The target is a phosphocarrier protein from an unclassified Halanaerobium, possibly shown here as a single domain. The binder is a nanobody, a single antibody domain that meets its target mainly through three loops, CDR1, CDR2 and CDR3. Numbering simply runs along each chain as shown.

Target sequence: MIEKKIKIKNNNFLRAHYVAEFVNKSISYKSNITIAFDKKEVNAKNIIEVMNLRLDIDNKIEIKASGEDEKTAVIELKAFVNDETKTTNN

Starting design: QVQLVESGGGLVQAGGSLRLSCAASGRTSDYKIYGWFRQAPGKEREIVGAIFSFVGLPYYADSVRGRVTISRDYAQNTVYLQMNSLKPEDTAVYYCAALDERNFFRLLRPEAYDYWGQGTQVTVSS

The two are predicted to dock like this:
């Protein structure tokens, strides 16, 4: 199991396209992936759970992965979370 | 502005399969989230599943998880609901609906969807 702390730097998780892309990317990994925020821990592969976190700027989260690709999953998801170039257009 | 037309309903024996289609037309560029709902006699309309069509990401309600698949044909602008292992309790009118992506937090709420088809009847006999 690997976990990483991330500070959200944008408001992209309030946008449907971005949240859906994040969840779809999470599904592509074989590892179990969870997000911890505000005393909640949710399945990163579940669109309902992730969107209901309503993550916004300055929110601090932990991404946890457990499985054969856990390191790749955490590295790539952390990079996705603060990548300003992916979701500038709706 | 958006027209939705469901088809593929009918009578099927328990354990059988059906594929429903939802053809979307009109000004569909602003409507990238489609939901499938059903309403059984005497019951409230409930979500079966949805698709975020801009990435092909489906959502399935727990009551049907593992028995349905939602997919999209982008060329024909059509959303499909493949239902397998049908049970008598799946008997309902099935509706396709379109949701403005700005309202995606309300995905599970029928009242959030702007456009609806007329519905197609699915009847599962025991």
């Amino acid at each position: 199991m690997i976990e990483k702390k991330i500070k959200i730097k944008n408001n992209n998780f309030l946008r449907a396209h971005y949240v859906a892309e994040f969840v779809n990317k999470s599904i592509s990994y074989k590892s179990n992936i969870t997000i911890a925020f505000d005393k909640k821990e949710v399945n990163a592969k579940n669109i309902i759970e992730v969107m209901n976190l309503r993550l916004d700027i300055d929110n601090k989260i932990e991404i946890k992965a457990s499985g054969e690709d856990e390191k790749t999953a955490v590295i790539e998801l952390k990079a996705f979370v603060n990548d300003e170039t992916k979701t500038t257009n709706n | 502005q958006v027209q939705l037309v469901e088809s593929g309903g009918g009578l099927v024996q328990a354990g059988g399969s059906l594929r429903l289609s939802c053809a979307a037309s009109g000004r569909t560029s602003d409507y990238k989230i489609y939901g499938w709902f059903r309403q059984a006699p005497g019951k409230e309309r409930e979500i079966v599943g949805a698709i975020f069509s801009f990435v092909g990401l489906p959502y399935y309600a727990d009551s049907v998880r593992g028995r349905v698949t939602i997919s999209r044909d982008y060329a024909q602008n059509t959303v499909y609901l493949q239902m397998n292992s049908l049970k008598p309790e799946d008997t309902a009118v099935y509706y396709c609906a379109a949701l403005d992506e700005r309202n995606f937090f309300r995905l599970l709420r029928p009242e959030a969807y702007d456009y609806w088809g007329q519905g197609t009847q699915v009847t599962v006999s025991s």

In the modelled complex, the binder covers a mostly greasy patch built from target helices, with target Arg15 and Arg54 in nearby loops. From CDR2, binder Phe52, Phe54, Val55 and Leu57 gather around target Ala20, and Phe52, Leu57 and Tyr59 reach target Ile47. From CDR3, binder Phe104 lies among target Leu14, Arg15, Ala16, Val19 and Met51, Phe105 sits against Leu14, Met51 and Arg54, and Leu108 rests on Ile48. Structures and outcomes alike are computed by a prediction model, and no experiment has confirmed any of them.

Each variant below starts from the running best, which at first is the starting design. Try to guess each answer before reading on.

## Trial 1: positions 104, 105 and 108

I'm curious whether three CDR3 mutations, phenylalanine 104 to isoleucine, phenylalanine 105 to isoleucine and leucine 108 to tyrosine, leave the target bound more firmly than the running best does. What is your insight?

Prediction: No, far less firmly. The two phenylalanines cover target Leu14 and Met51 together, and Leu108 sits on Ile48. With all three replaced, the model finds no placement it trusts. Losing two aromatic rings at once probably hurts, though the trial cannot separate the mutations. The running best is unchanged.

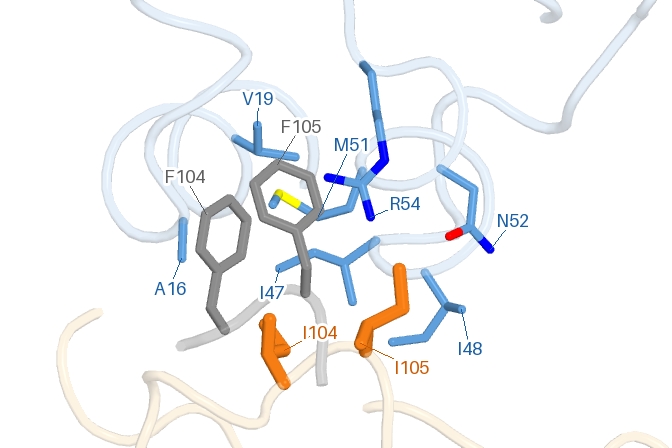
Phenylalanine 104 and 105 to isoleucine, with the old side chains gray, the new ones orange and target residues including Val19, Met51 and Arg54 blue. Here and below, any dashes link polar atoms that lie close in one sampled model; the text goes by what most predictions agree on, which may be fewer bonds.

## Trial 2: positions 101, 104 and 105

What consequence do glutamate 101 to leucine, phenylalanine 104 to isoleucine and phenylalanine 105 to tyrosine, all in CDR3, have for the binding of the binder to the target?

Prediction: Binding becomes much weaker. Leu101 gains a contact with target Ala16, which Glu101 only grazed, and Tyr105 stays against Met51 and Arg54. But Ile104 keeps only Ala16 and Met51 from Phe104's wider set, and CDR2 residues Phe52, Phe54 and Val55 each lose a contact. The smaller isoleucine may fill the site less well, but the mutations came together. The running best stays as it was.

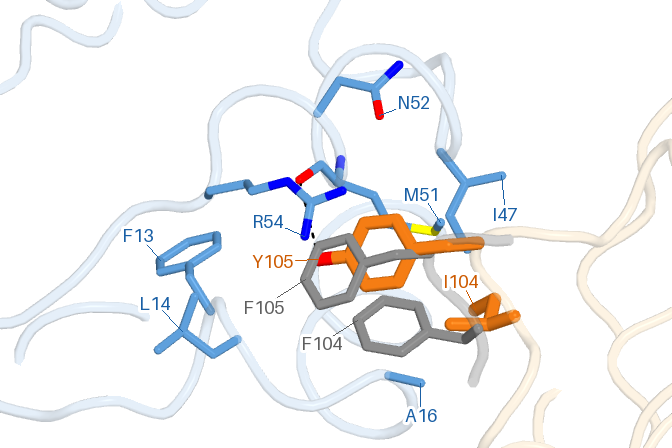
Phenylalanine 104 to isoleucine and phenylalanine 105 to tyrosine, near target Leu14, Ala16, Met51 and Arg54.

## Trial 3: position 34

Is the tyrosine 34 to isoleucine variant, changed in CDR1, going to bind the target worse?

Prediction: No, better. Neither the old tyrosine nor the new isoleucine holds a steady contact with the target, so the contacts do not explain the gain. Ile34 is carried forward in the new running best.

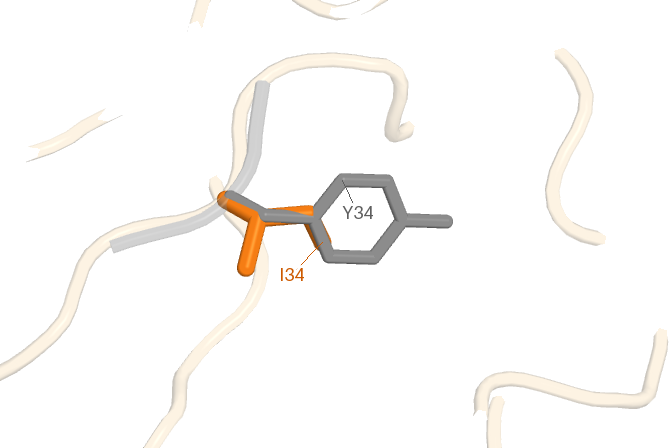
Tyrosine 34 to isoleucine, with no target residue close enough to be drawn.

## Trial 4: position 52

Does phenylalanine 52 to methionine, a single mutation in CDR2, leave the target bound more firmly than the running best does?

Prediction: No, far less firmly. Phe52 lies against target Ala20 and Ile47, and with methionine there the model loses confidence in the whole pose. Methionine is also greasy, so the likely loss is the flat, rigid aromatic ring. This mutation was made alone, so the drop belongs to it. The running best keeps Phe52.

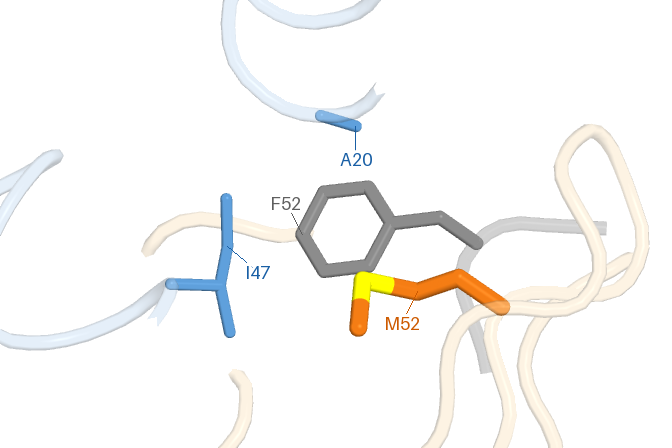
Phenylalanine 52 to methionine, beside target Ala20 and Ile47.

## Trial 5: positions 55, 105 and 108

What consequence does combining valine 55 to threonine in CDR2 with phenylalanine 105 to tryptophan and leucine 108 to valine in CDR3 have for binding?

Prediction: Binding becomes much weaker. Val55 touches target Ala20, Phe105 covers Leu14, Met51 and Arg54, and Leu108 meets Ile48. The variant gives no dependable pose. Threonine is more polar than valine, and tryptophan is bulkier than phenylalanine; either could disturb a close fit, but the blame cannot be divided. The running best stands.

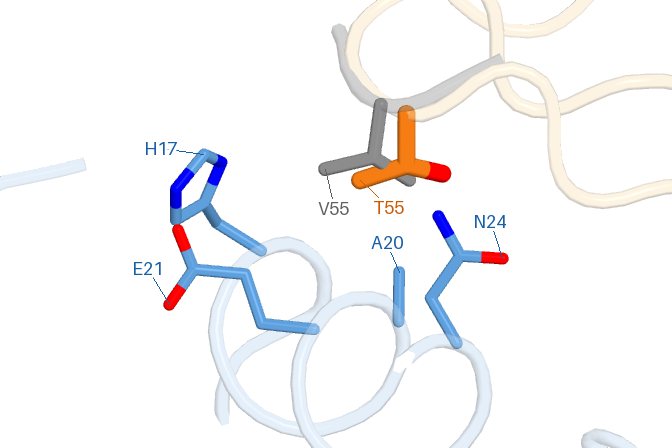
Valine 55 to threonine, near target His17, Ala20, Glu21 and Asn24.

## Trial 6: positions 57 and 105

Is the variant with leucine 57 to isoleucine in CDR2 and phenylalanine 105 to methionine in CDR3 going to bind the target worse?

Prediction: Yes, far worse. Leu57 fits among target Ala20, Val23 and Ile47, while Phe105 lies on Leu14, Met51 and Arg54. Both replacements are greasy, yet no trustworthy placement remains. That suggests shape matters as well as greasiness, though either mutation could be responsible. Neither is kept.

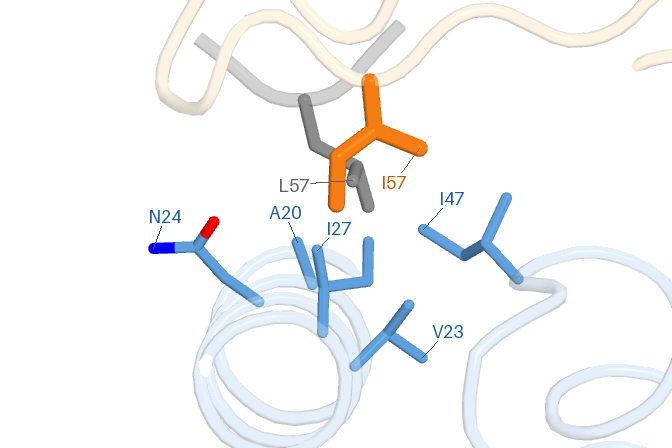
Leucine 57 to isoleucine, near target Ala20, Val23, Ile27 and Ile47.

## Trial 7: positions 54, 59 and 105

Do phenylalanine 54 to tyrosine and tyrosine 59 to aspartate in CDR2, with phenylalanine 105 to glycine in CDR3, leave the target bound more firmly than the running best does?

Prediction: No, far less firmly. Phe54 touches target Ala16, His17 and Ala20, Tyr59 covers Ile47 and Ile48, and Phe105 holds its CDR3 contacts. The model cannot settle the variant on the target. A charged aspartate facing two isoleucines, and a glycine with no side chain to offer, are both plausible causes. The running best does not change.

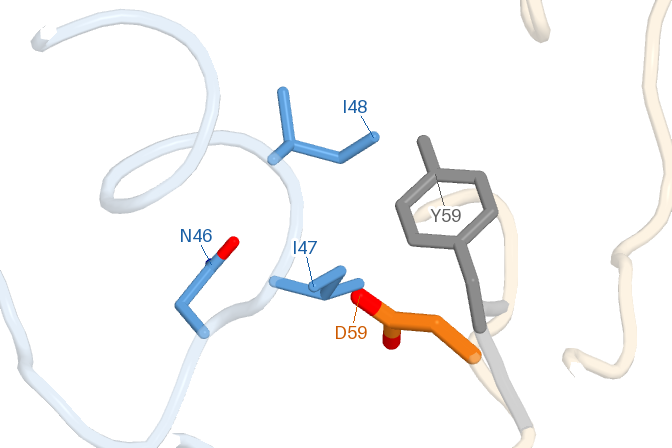
Tyrosine 59 to aspartate, laid onto the earlier design's pose near target Asn46, Ile47 and Ile48.

## Trial 8: positions 105 and 109

What consequence do phenylalanine 105 to arginine and arginine 109 to asparagine, both in CDR3, have for the binding of the binder to the target?

Prediction: Binding becomes stronger. Phe105 packs against target Leu14, Met51 and Arg54. Arg105 gives up Leu14, keeps the other two, and its side chain hydrogen-bonds to the backbone of Phe13 and Met51. Those bonds may outweigh the cost of placing a positive charge near target Arg54. Position 109 has no steady target contact before or after, and its share is untested. Phe54 also loses its contact with Ala20. Arg105 and Asn109 join the running best.

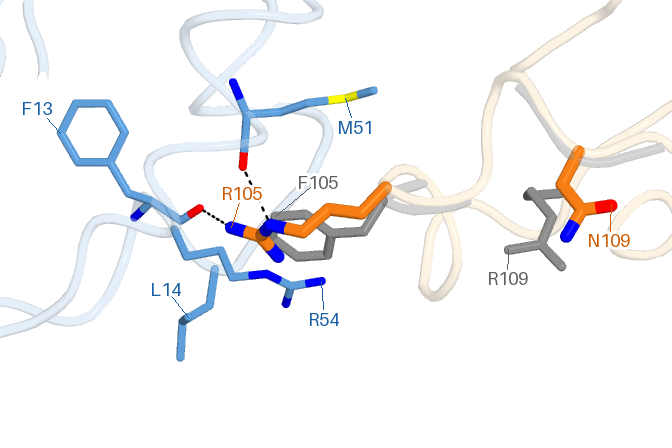
Phenylalanine 105 to arginine and arginine 109 to asparagine, near target Phe13, Leu14, Met51 and Arg54.

## Trial 9: positions 57 and 107

Is the variant with leucine 57 to serine in CDR2 and leucine 107 to phenylalanine in CDR3 going to bind the target worse?

Prediction: Yes, far worse. Leu57 fills a greasy site between target Ala20, Val23 and Ile47, whereas Leu107 only brushes Ile48 and Met51. The pose becomes unreliable. Serine is small and polar, a poor match for those neighbors, but the larger Phe107 may contribute too. The running best keeps both leucines.

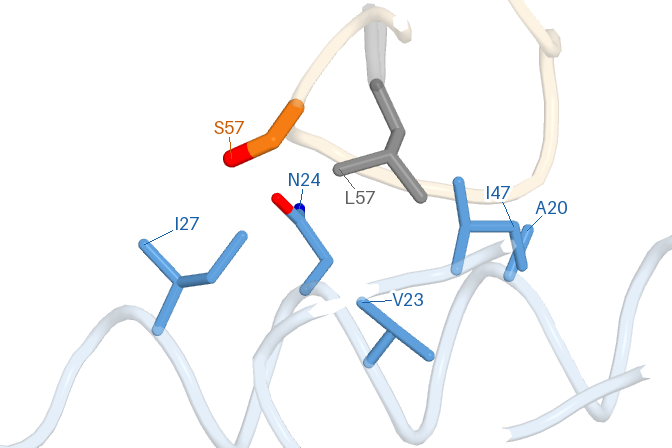
Leucine 57 to serine, laid onto the earlier design's pose near target Ala20, Val23, Ile27 and Ile47.

## Trial 10: positions 30, 100 and 106

Do aspartate 30 to glycine in CDR1, with aspartate 100 to serine and arginine 106 to glutamine in CDR3, leave the target bound more firmly than the running best does?

Prediction: Yes, more firmly. None of the three positions steadily touches the target, before or after. The one recorded contact change is elsewhere: Phe54 again rests on target Ala20. That hardly accounts for the gain, and the mutations cannot be ranked among themselves. Gly30, Ser100 and Gln106 are all carried forward.

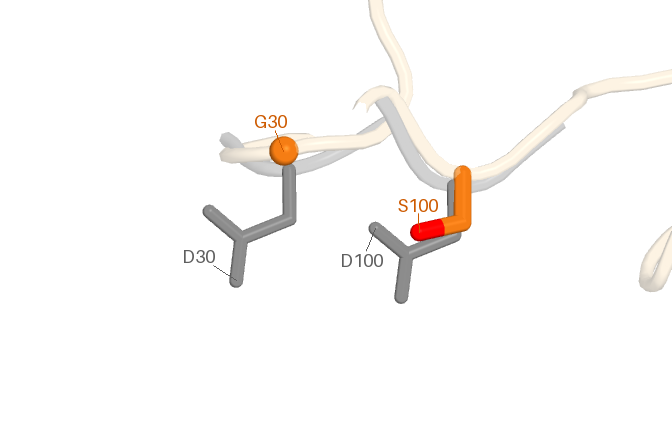
Aspartate 30 to glycine and aspartate 100 to serine, with no target residue close enough to be drawn.

## Trial 11: positions 33, 52 and 104

What consequence do isoleucine 33 to glutamine in CDR1, phenylalanine 52 to tyrosine in CDR2 and phenylalanine 104 to tyrosine in CDR3 have for binding?

Prediction: Binding becomes much weaker. Ile33 only grazes target Ala16, but Phe52 sits on Ala20 and Ile47, and Phe104 on Leu14, Arg15, Ala16, Val19 and Met51. No firm pose survives. Tyrosine keeps the ring but adds a polar hydroxyl, which may be unwelcome among greasy neighbors; the three effects remain entangled. The running best is retained.

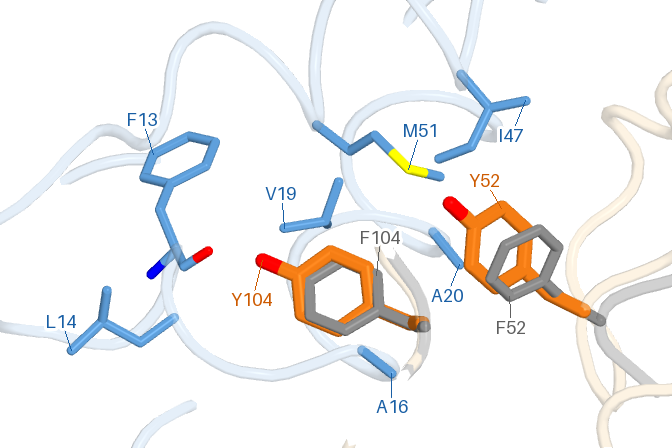
Phenylalanine 52 and 104 to tyrosine, laid onto the earlier design's pose near target Leu14, Val19, Ala20, Ile47 and Met51.

## Trial 12: positions 52 and 104

Is the variant with phenylalanine 52 to glutamine in CDR2 and phenylalanine 104 to valine in CDR3 going to bind the target worse?

Prediction: Yes, far worse. The same two phenylalanines are replaced, and again the model cannot place the binder with confidence. Glutamine is polar where Phe52 met Ala20 and Ile47, and valine is much smaller than the ring that reached five target residues. Either loss could matter. Both phenylalanines stay in the running best.

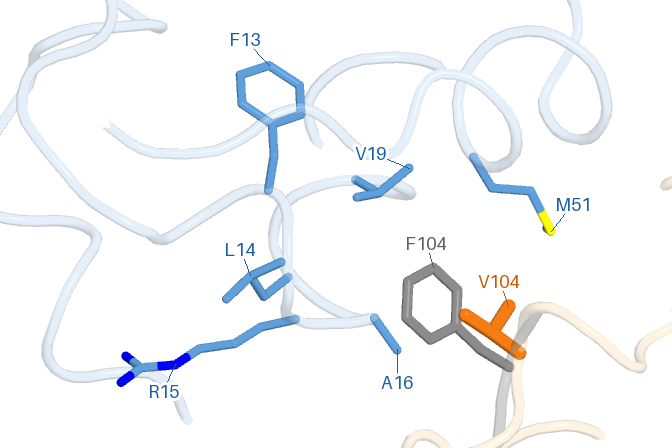
Phenylalanine 104 to valine, laid onto the earlier design's pose near target Leu14, Ala16, Val19 and Met51.

## Trial 13: positions 52, 59 and 108

Do phenylalanine 52 to proline and tyrosine 59 to alanine in CDR2, with leucine 108 to alanine in CDR3, leave the target bound more firmly than the running best does?

Prediction: No, far less firmly. All three original side chains lie along target Ile47 or Ile48, with Phe52 also on Ala20. Their smaller replacements probably leave that side poorly covered, and the pose is no longer dependable. Which mutation costs most is unknown. None is adopted.

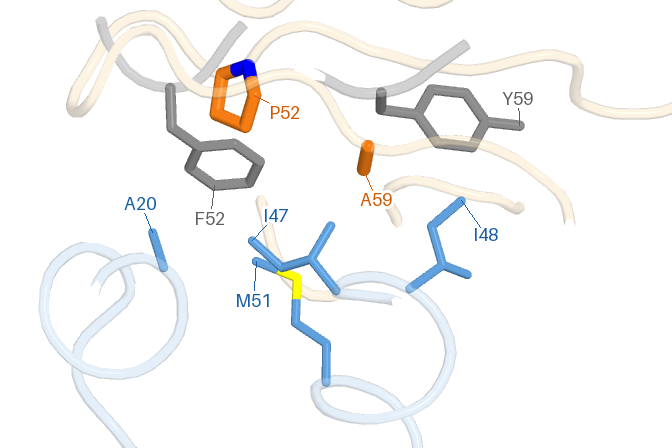
Phenylalanine 52 to proline and tyrosine 59 to alanine, near target Ala20, Ile47 and Ile48.

## Trial 14: position 103

What consequence does asparagine 103 to arginine, in CDR3, have for the binding of the binder to the target?

Prediction: Almost none; binding is about unchanged. Neither asparagine nor arginine makes a steady target contact here, which fits the flat result. The running best keeps Asn103.

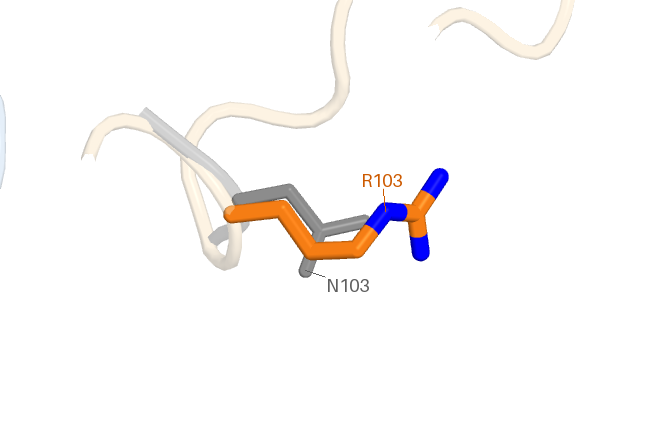
Asparagine 103 to arginine, with no target residue close enough to be drawn.

## Trial 15: position 54

Is the phenylalanine 54 to alanine variant, changed in CDR2, going to bind the target worse?

Prediction: No, about equally. Phe54 packs against target Ala16, His17 and Ala20, while Ala54 merely grazes His17. Neighbors take up new contacts: Val55 with His17 and Asn24, and Glu101 with Ala16. These may offset the missing ring. With no clear gain, the running best retains Phe54.

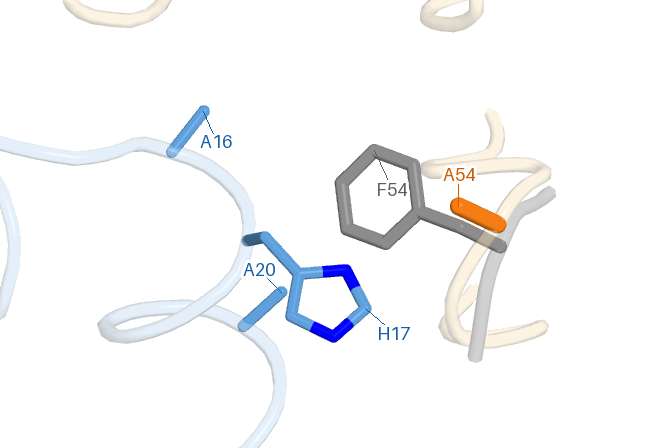
Phenylalanine 54 to alanine, near target Ala16, His17 and Ala20.

## Trial 16: positions 52 and 108

Do phenylalanine 52 to leucine in CDR2 and leucine 108 to aspartate in CDR3 leave the target bound more firmly than the running best does?

Prediction: No, far less firmly. Leu52 only lightly meets target Ala20 and Ile47. Asp108 stays against Ile48, and Leu107 gains a contact there, but Phe104 loses Leu14 and Arg105 loses Met51. Leucine's lack of an aromatic ring is a likely part of the problem, alongside a charge set against Ile48. The running best holds.

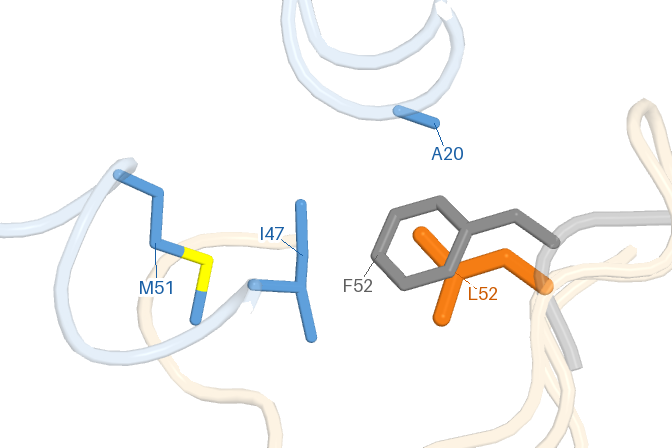
Phenylalanine 52 to leucine, near target Ala20, Ile47 and Met51.

## Trial 17: positions 57 and 59

What consequence do leucine 57 to proline and tyrosine 59 to lysine, both in CDR2, have for binding?

Prediction: Binding becomes much weaker. Leu57 sits among target Ala20, Val23 and Ile47, and Tyr59 covers Ile47 and Ile48. Neither replacement gets a reliable pose. Lysine brings a charge to a greasy surface and proline has a different shape from leucine, so both are suspects. The running best is unchanged.

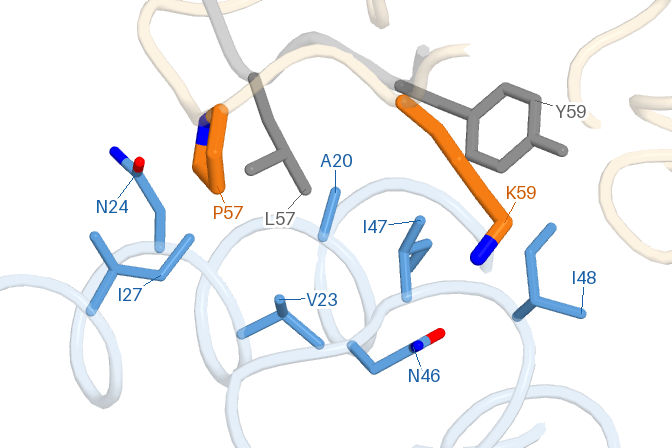
Leucine 57 to proline and tyrosine 59 to lysine, laid onto the earlier design's pose near target Ala20, Val23, Ile47 and Ile48.

## The overall best

The overall best is the running best left by trial 10. It carries Gly30, Ile34, Ser100, Arg105, Gln106 and Asn109, and is predicted to bind far better than the starting design. Its modelled interface also includes a hydrogen bond between binder Glu101 and target His17.

Final design: QVQLVESGGGLVQAGGSLRLSCAASGRTSGYKIIGWFRQAPGKEREIVGAIFSFVGLPYYADSVRGRVTISRDYAQNTVYLQMNSLKPEDTAVYYCAALSERNFRQLLNPEAYDYWGQGTQVTVSS

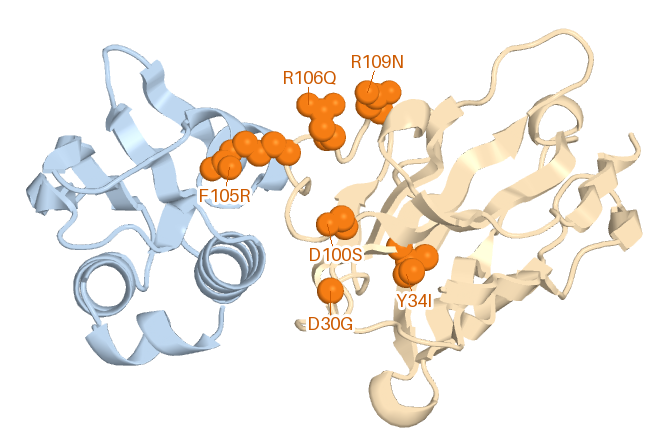
The whole final complex, with the target pale blue, the binder pale orange and the side chains that differ from the start shown as orange spheres.

## What this target wants from a binder

The predictions favor a greasy, well-shaped surface over target Ala20, Ile47 and Ile48. Phe52 is the clearest requirement: methionine alone brings a large predicted loss, and tyrosine, glutamine, proline and leucine all fail in combinations. Phe104 also looks important, since isoleucine, valine and tyrosine fail there, but always with other mutations. The same doubt applies to Leu57, Tyr59 and Leu108, where the safer choice is to keep the original side chain and avoid small, polar or charged replacements.

Position 105 suits a long side chain that can hydrogen-bond to the target backbone at Phe13 and Met51. Arginine does so in a better variant, despite nearby target Arg54, though asparagine 109 arrived with it. Position 54 is more forgiving, as alanine is predicted to do about as well as phenylalanine.

Finally, residues away from the interface deserve attention. Isoleucine 34 alone brings a predicted gain, and the changes at 30, 100 and 106 bring another together, without contacts that explain either. The predictions favor holding the greasy core steady while exploring such positions.